# Substitutions in a helical minibinder against an archaeal methyltransferase type 11 domain-containing protein

The starting design was a 90-residue, four-helix minibinder that sat with its fourth helix along the target, an archaeal methyltransferase type 11 domain-containing protein.

Target sequence, possibly a single domain: MAPSFSDGHSKMYKPLNLKSEDHILEVGVGTGISLTNIPDFVKVDAIDYSEPMLVKARKRQEKGDFAAQINFQQMDAHALEFGNNQFDHSVVAHTLAVVAEPEVVLKEIMRVTKPSGLIVIVNHYKGRKGIIGTLWNPFRKRLGLGKHVDFKQVIEKCGLELLSEERVNRFTTHSKMLVCKVP

Starting binder sequence: SEFEELLKLVPEELKPIMRKLKKFTELAVAVGLTHPGGAANASFQQKEKLRNMVKDIQDDLLEVIDKYPEFEEEMMEIIADMQVKLDWLN

Binder helices 1 and 2 covered a hydrophobic target helix bearing Ile131, Ile132, Leu135, Trp136 and Phe139, while helix 3 met target Pro52, Met53 and Lys56. Helix 4 mixed acidic and nonpolar side chains, reaching from target Thr31 to Arg140 and Leu145. All structures and binding effects here were computed, and none has been tested experimentally.

## Trial 1: Asp87→Gln

Asp87→Gln, near the end of helix 4, was predicted to be harmless but no improvement. The aspartate only grazed target Tyr49, whereas the longer glutamine rested against it. The closer contact brought no evident benefit, so the starting design remained the running best.

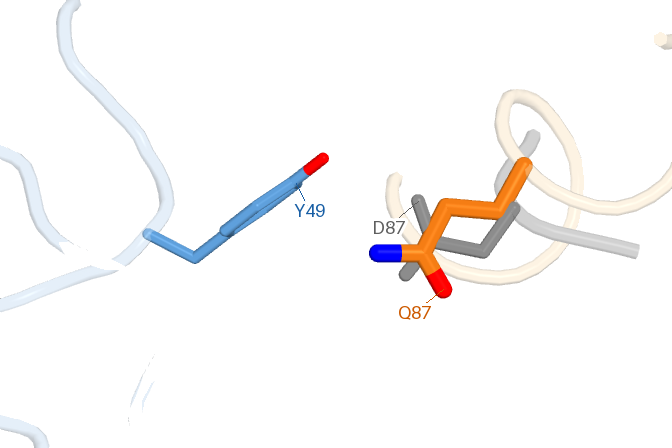
Asp87→Gln beside target Tyr49, with the old side chain in gray, the new one in orange and the target in blue. Each close-up shows one of several predicted models, with close polar atoms joined by dashes; a bond that most other predictions lack is treated as absent in the text.

## Trial 2: Leu6→Val

Leu6→Val in helix 1 was also predicted to be harmless, and was not kept. Valine reached the same target residues as leucine, Ile131 and Leu135, suggesting that a smaller hydrophobic side chain covered this patch adequately.

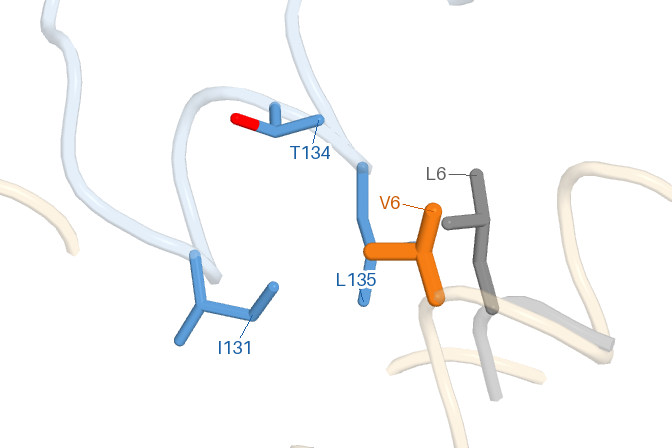
Leu6→Val with target Ile131, Thr134 and Leu135.

## Trial 3: Lys85→Arg

The prediction for Lys85→Arg in helix 4 was neutral. Lysine lay against target Leu143 and Leu145 and hydrogen-bonded to the Leu143 backbone. Arginine retained only the Leu145 contact, although binder Thr34 now met Leu143, perhaps compensating. The running best was unchanged.

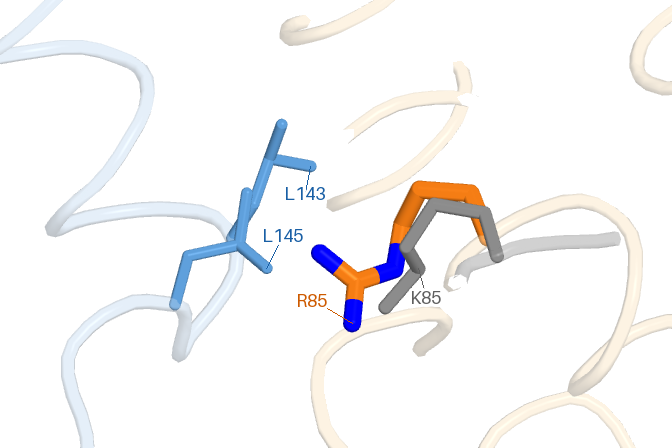
Lys85→Arg with target Leu143 and Leu145.

## Trial 4: Met76→Glu

Met76→Glu in helix 4 was predicted to be helpful. Methionine had touched target Gly30 and Met53, while glutamate settled against Thr31, in a target loop, and hydrogen-bonded to it. A carboxylate is a good hydrogen-bond acceptor, which probably suited this polar spot. Although binder Leu62 lost contact with target Met53, this design became the running best.

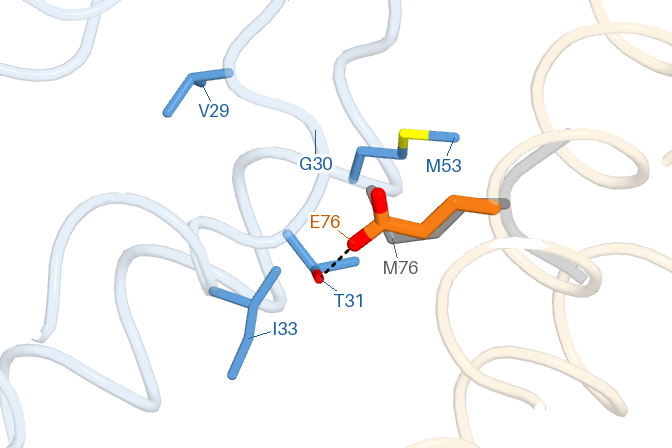
Met76→Glu with target Gly30, Thr31, Ile33 and Met53.

## Trial 5: Glu76→Lys

Reversing that charge with Glu76→Lys was predicted to be harmful. Lysine lay against target Met53 and gave up the Thr31 hydrogen bond, and binder Glu73 lost its bond to target Thr173. Lysine can donate hydrogen bonds but cannot accept them, so polarity alone was apparently insufficient. Glu76 stayed.

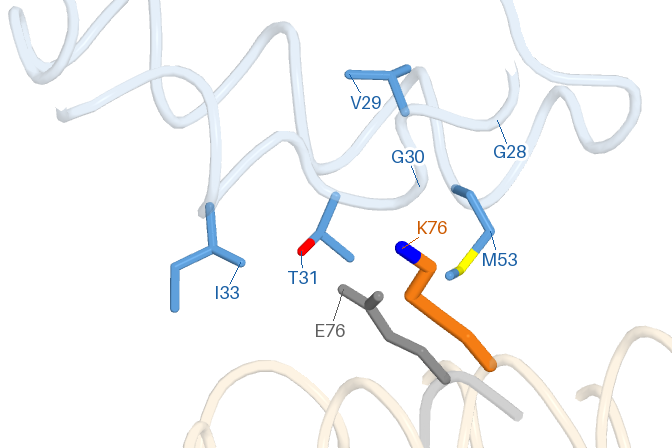
Glu76→Lys with target Gly30, Thr31, Ile33 and Met53.

## Trial 6: Glu74→Gly

Glu74→Gly, early in helix 4, was predicted to be harmful and was dropped. Glutamate had hydrogen-bonded to the backbone of target Gly130 and Gly133 and nestled against Ile132. Glycine scarcely reached this region, and salt bridges from binder Asp66 to target Arg60 and from binder Glu73 to target Arg170 also disappeared. The likely cost was a lost anchor, possibly compounded by glycine's poor helix propensity.

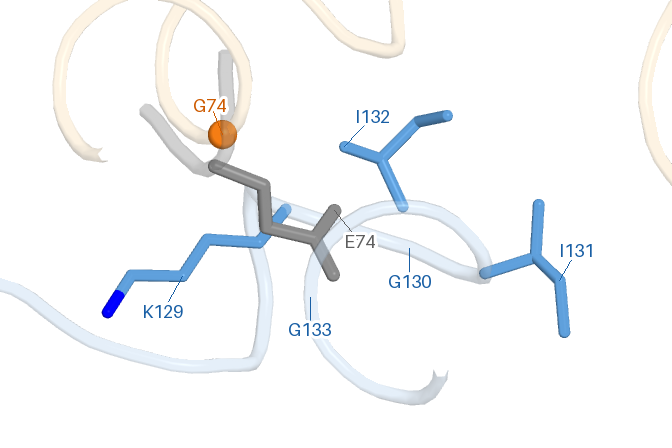
Glu74→Gly with target residues Lys129 through Gly133.

## Trial 7: Val29→Ile

In binder helix 2, Val29→Ile was predicted to be harmless. Both side chains leaned on target Arg142, but with isoleucine present, binder Thr25 no longer did. The extra methyl group seemed to offer nothing, and valine was retained.

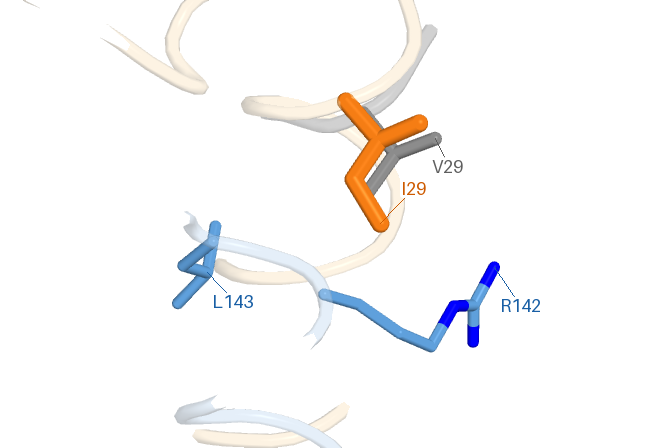
Binder Val29→Ile with target Arg142 and Leu143.

## Trial 8: Glu72→Leu

Glu72→Leu, at the start of helix 4, was predicted to be helpful. Glutamate had hydrogen-bonded to target Thr31, touched Ile33 and formed a salt bridge with Arg60, whereas leucine only brushed Ile33 and Arg60. Elsewhere, binder Thr34 gained contact with target Leu143, and binder Glu77 with target Arg140.

These contacts do not readily explain the gain. Perhaps glutamate's polar bonds failed to repay the cost of shedding its water, or its removal eased repulsion on an acidic helix. Leu72 joined Glu76 in the running best.

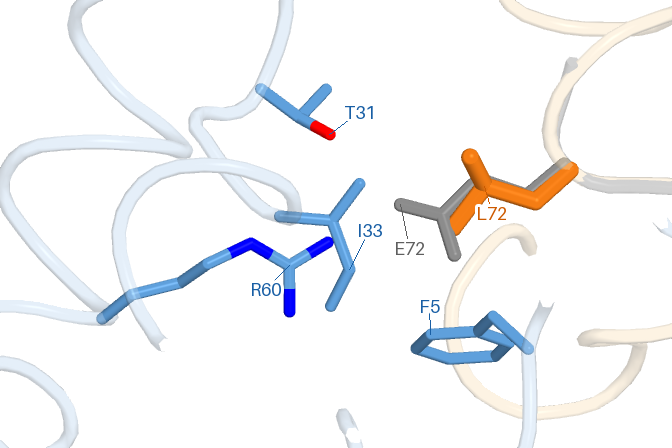
Glu72→Leu with target Phe5, Thr31, Ile33 and Arg60.

## Trial 9: Ile79→Val and Lys85→Leu

Together, Ile79→Val and Lys85→Leu in helix 4 were predicted to be helpful. Valine preserved isoleucine's contact with target Met53. Leucine stayed against target Leu143 and Leu145, without lysine's backbone hydrogen bond. Binder Phe24 and Thr34 lost contact with target Leu143, as did binder Leu62 with target Lys56.

A nonpolar side chain may suit the target's leucines better than a charged one, but neither substitution was tried alone, so the credit belongs to the pair. Both were carried forward.

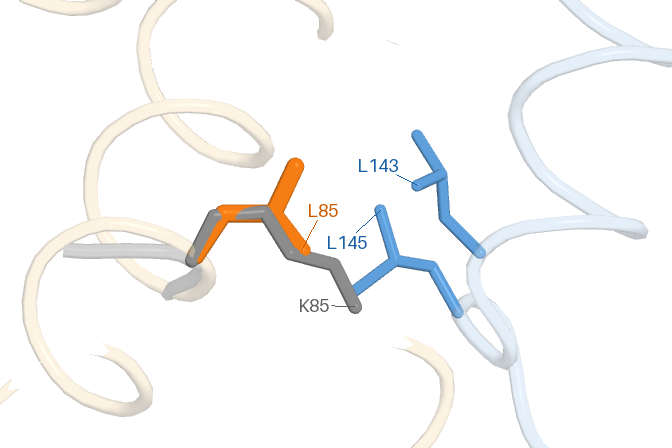
Lys85→Leu with target Leu143 and Leu145.

## Trial 10: Lys22→Phe

Lys22→Phe in helix 2 came out neutral in the prediction and was not adopted. Either side chain rested on target Phe139. Lysine's hydrocarbon stem may already have supplied what an aromatic ring could offer there.

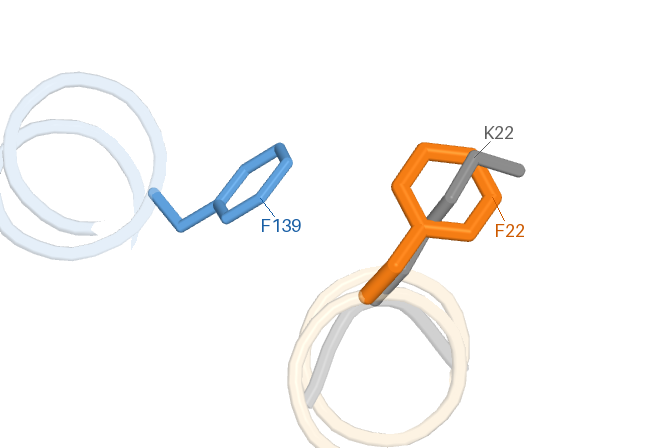
Lys22→Phe with target Phe139.

## Trial 11: Leu62→Glu and Asp81→Glu

Combining Leu62→Glu in helix 3 with Asp81→Glu in helix 4 was predicted to be very harmful. Position 62 still touched target Pro52 and gained a backbone hydrogen bond to Lys56. Glu81 kept aspartate's hydrogen bond to target Trp136 and salt bridge with Arg140, but no longer fitted closely against the tryptophan. Binder Gln83 also lost its hydrogen bond to target Ser50, and binder Glu73 its bond to target Thr173.

A longer side chain at 81 may have shifted helix 4, or a charge at 62 may have been poorly accommodated. The trial could not separate these possibilities, and both substitutions were discarded.

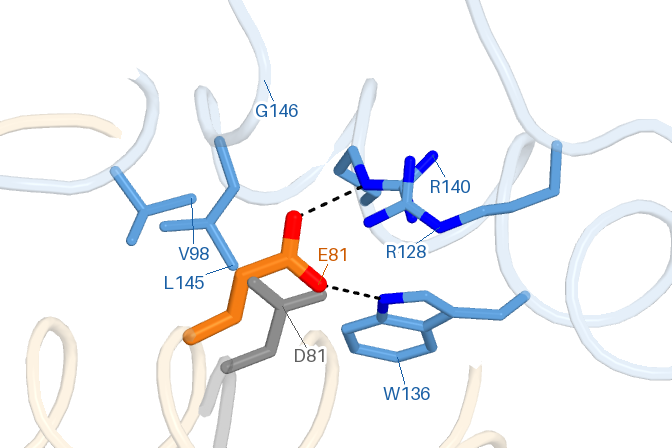
Asp81→Glu with target Val98, Trp136, Arg140 and Leu145.

## Trial 12: Leu6→Lys and Lys22→Phe

Leu6→Lys with Lys22→Phe was predicted to be harmless. Lys6 exchanged leucine's contact with target Ile131 for Thr134 while keeping Leu135, and Phe22 met target Phe139 as lysine had. Position 6 thus appeared to tolerate even a charge. Neither substitution was kept.

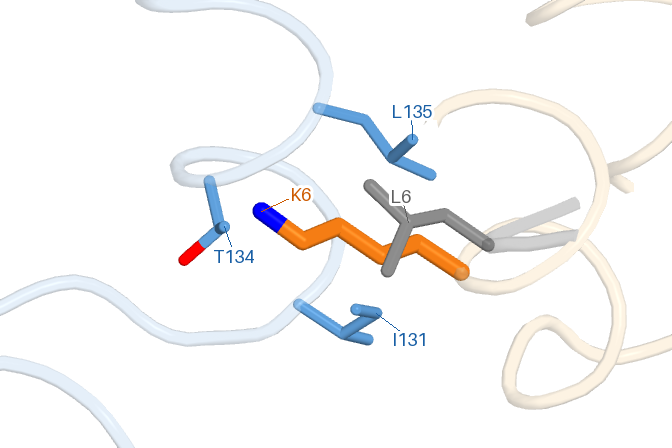
Leu6→Lys with target Ile131, Thr134 and Leu135.

## Trial 13: Glu5→Lys

No real change was predicted for Glu5→Lys in helix 1. Neither residue made lasting contact with the target, which probably explains why reversing the charge mattered so little. Glu5 remained.

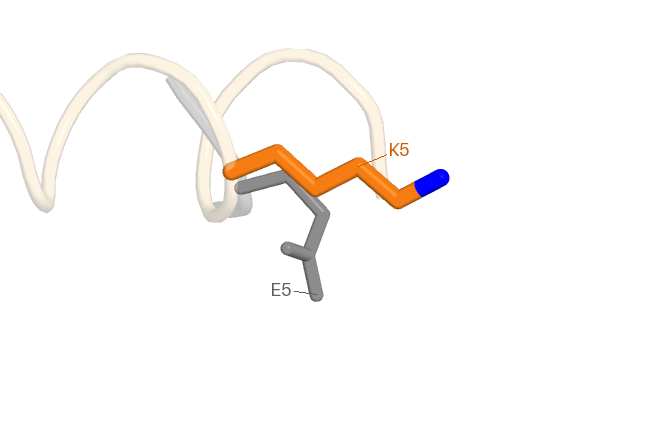
Glu5→Lys, with no target residue near enough to be drawn.

## Trial 14: Leu21→Ala and Lys22→Phe

The neighboring helix 2 substitutions Leu21→Ala and Lys22→Phe were predicted to be harmless. Their respective contacts with target Trp136 and Phe139 persisted, and binder Phe24 regained target Leu143, possibly offsetting the lost bulk. The running best stood.

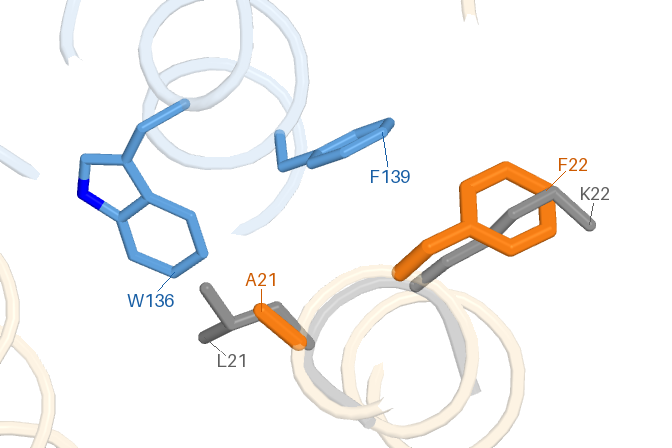
Leu21→Ala and Lys22→Phe with target Trp136 and Phe139.

## Trial 15: Glu76→Met

Restoring the original residue with Glu76→Met was predicted to be harmful. In the running best, glutamate hydrogen-bonded to both the side chain and backbone of target Thr31 and also touched Met53. Methionine merely skimmed these residues and Gly30. This supported the inference that the loop favors a strong acceptor, and Glu76 was retained.

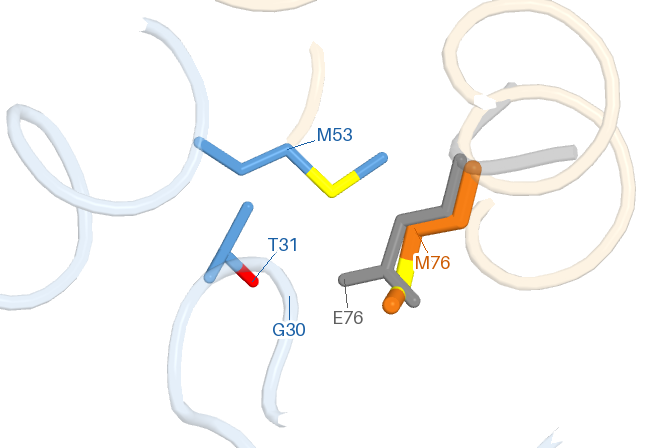
Glu76→Met with target Gly30, Thr31 and Met53.

## Trial 16: Leu7→Ile

Leu7→Ile in helix 1 was predicted to be neutral. Isoleucine sat against target Leu135, which leucine had hardly reached. Binder Phe3, Leu6 and Met18 already covered that residue, so more contact may have been redundant. Leucine stayed.

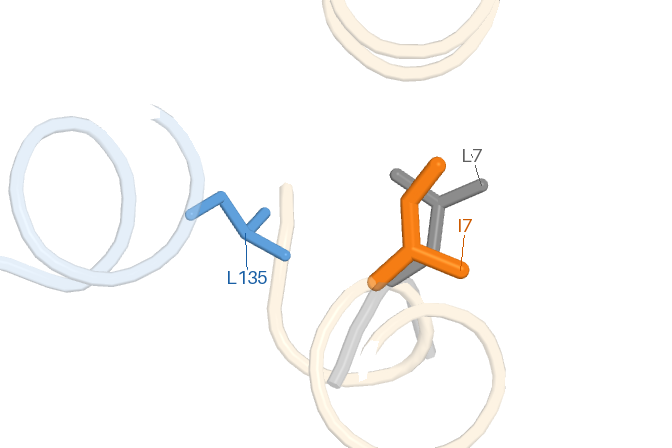
Leu7→Ile with target Leu135.

## Trial 17: Leu21→Ala

On its own, Leu21→Ala was predicted to be harmless. Alanine still touched target Trp136, while binder Phe24 gained target Leu143 and binder Thr25 lost target Arg142. Leucine's bulk seemed dispensable, but removing it offered no advantage and the substitution was not kept.

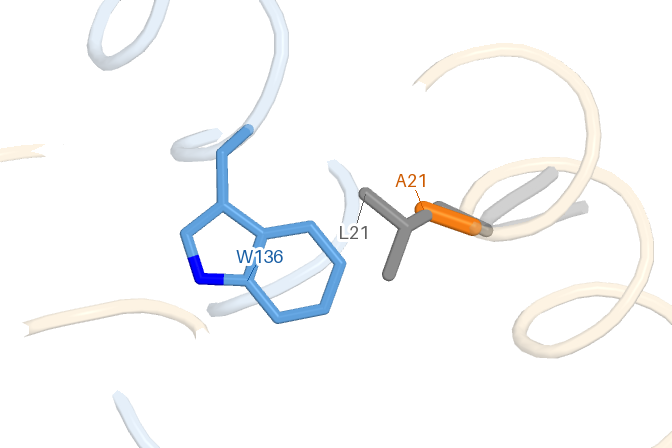
Leu21→Ala with target Trp136.

## The final design

The overall best came from trial 9 and carried Glu72→Leu, Met76→Glu, Ile79→Val and Lys85→Leu, all in helix 4. Together they were predicted to be very helpful relative to the start, and the interface was modeled with confidence.

Final binder sequence: SEFEELLKLVPEELKPIMRKLKKFTELAVAVGLTHPGGAANASFQQKEKLRNMVKDIQDDLLEVIDKYPEFLEEMEEIVADMQVLLDWLN

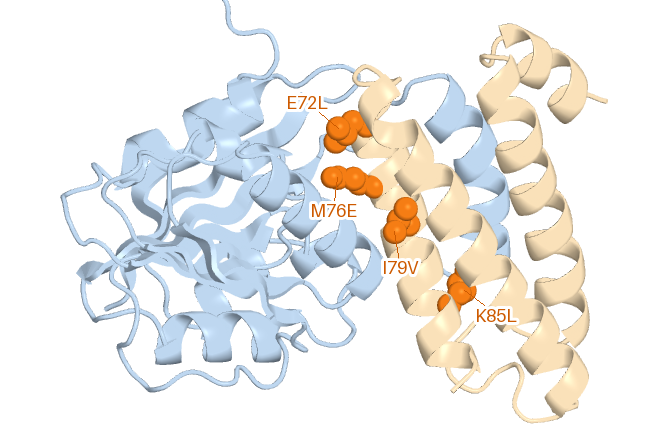
The final complex, with the target in pale blue, the binder in pale orange and the side chains that differ from the start as orange spheres.

## What this target wants from a binder

The predictions favored acidic side chains placed to accept hydrogen bonds at target loops: binder Glu76 at target Thr31, and binder Glu74 at the backbone of target Gly130 and neighboring Gly133. They also favored leucine over glutamate at binder position 72, near target Ile33, and the nonpolar pair of Val79 and Leu85 against target Met53, Leu143 and Leu145.

Binder helices 1 and 2 provided largely hydrophobic cover for the target helix around Leu135 and Phe139, where the substitutions tried were tolerated without predicted gain. Binder Asp81 held its contacts with target Trp136 and Arg140 in both the starting and final models. The changes to avoid, according to the predictions, were lysine or methionine at 76, glycine at 74, and glutamate at 62 and 81 together.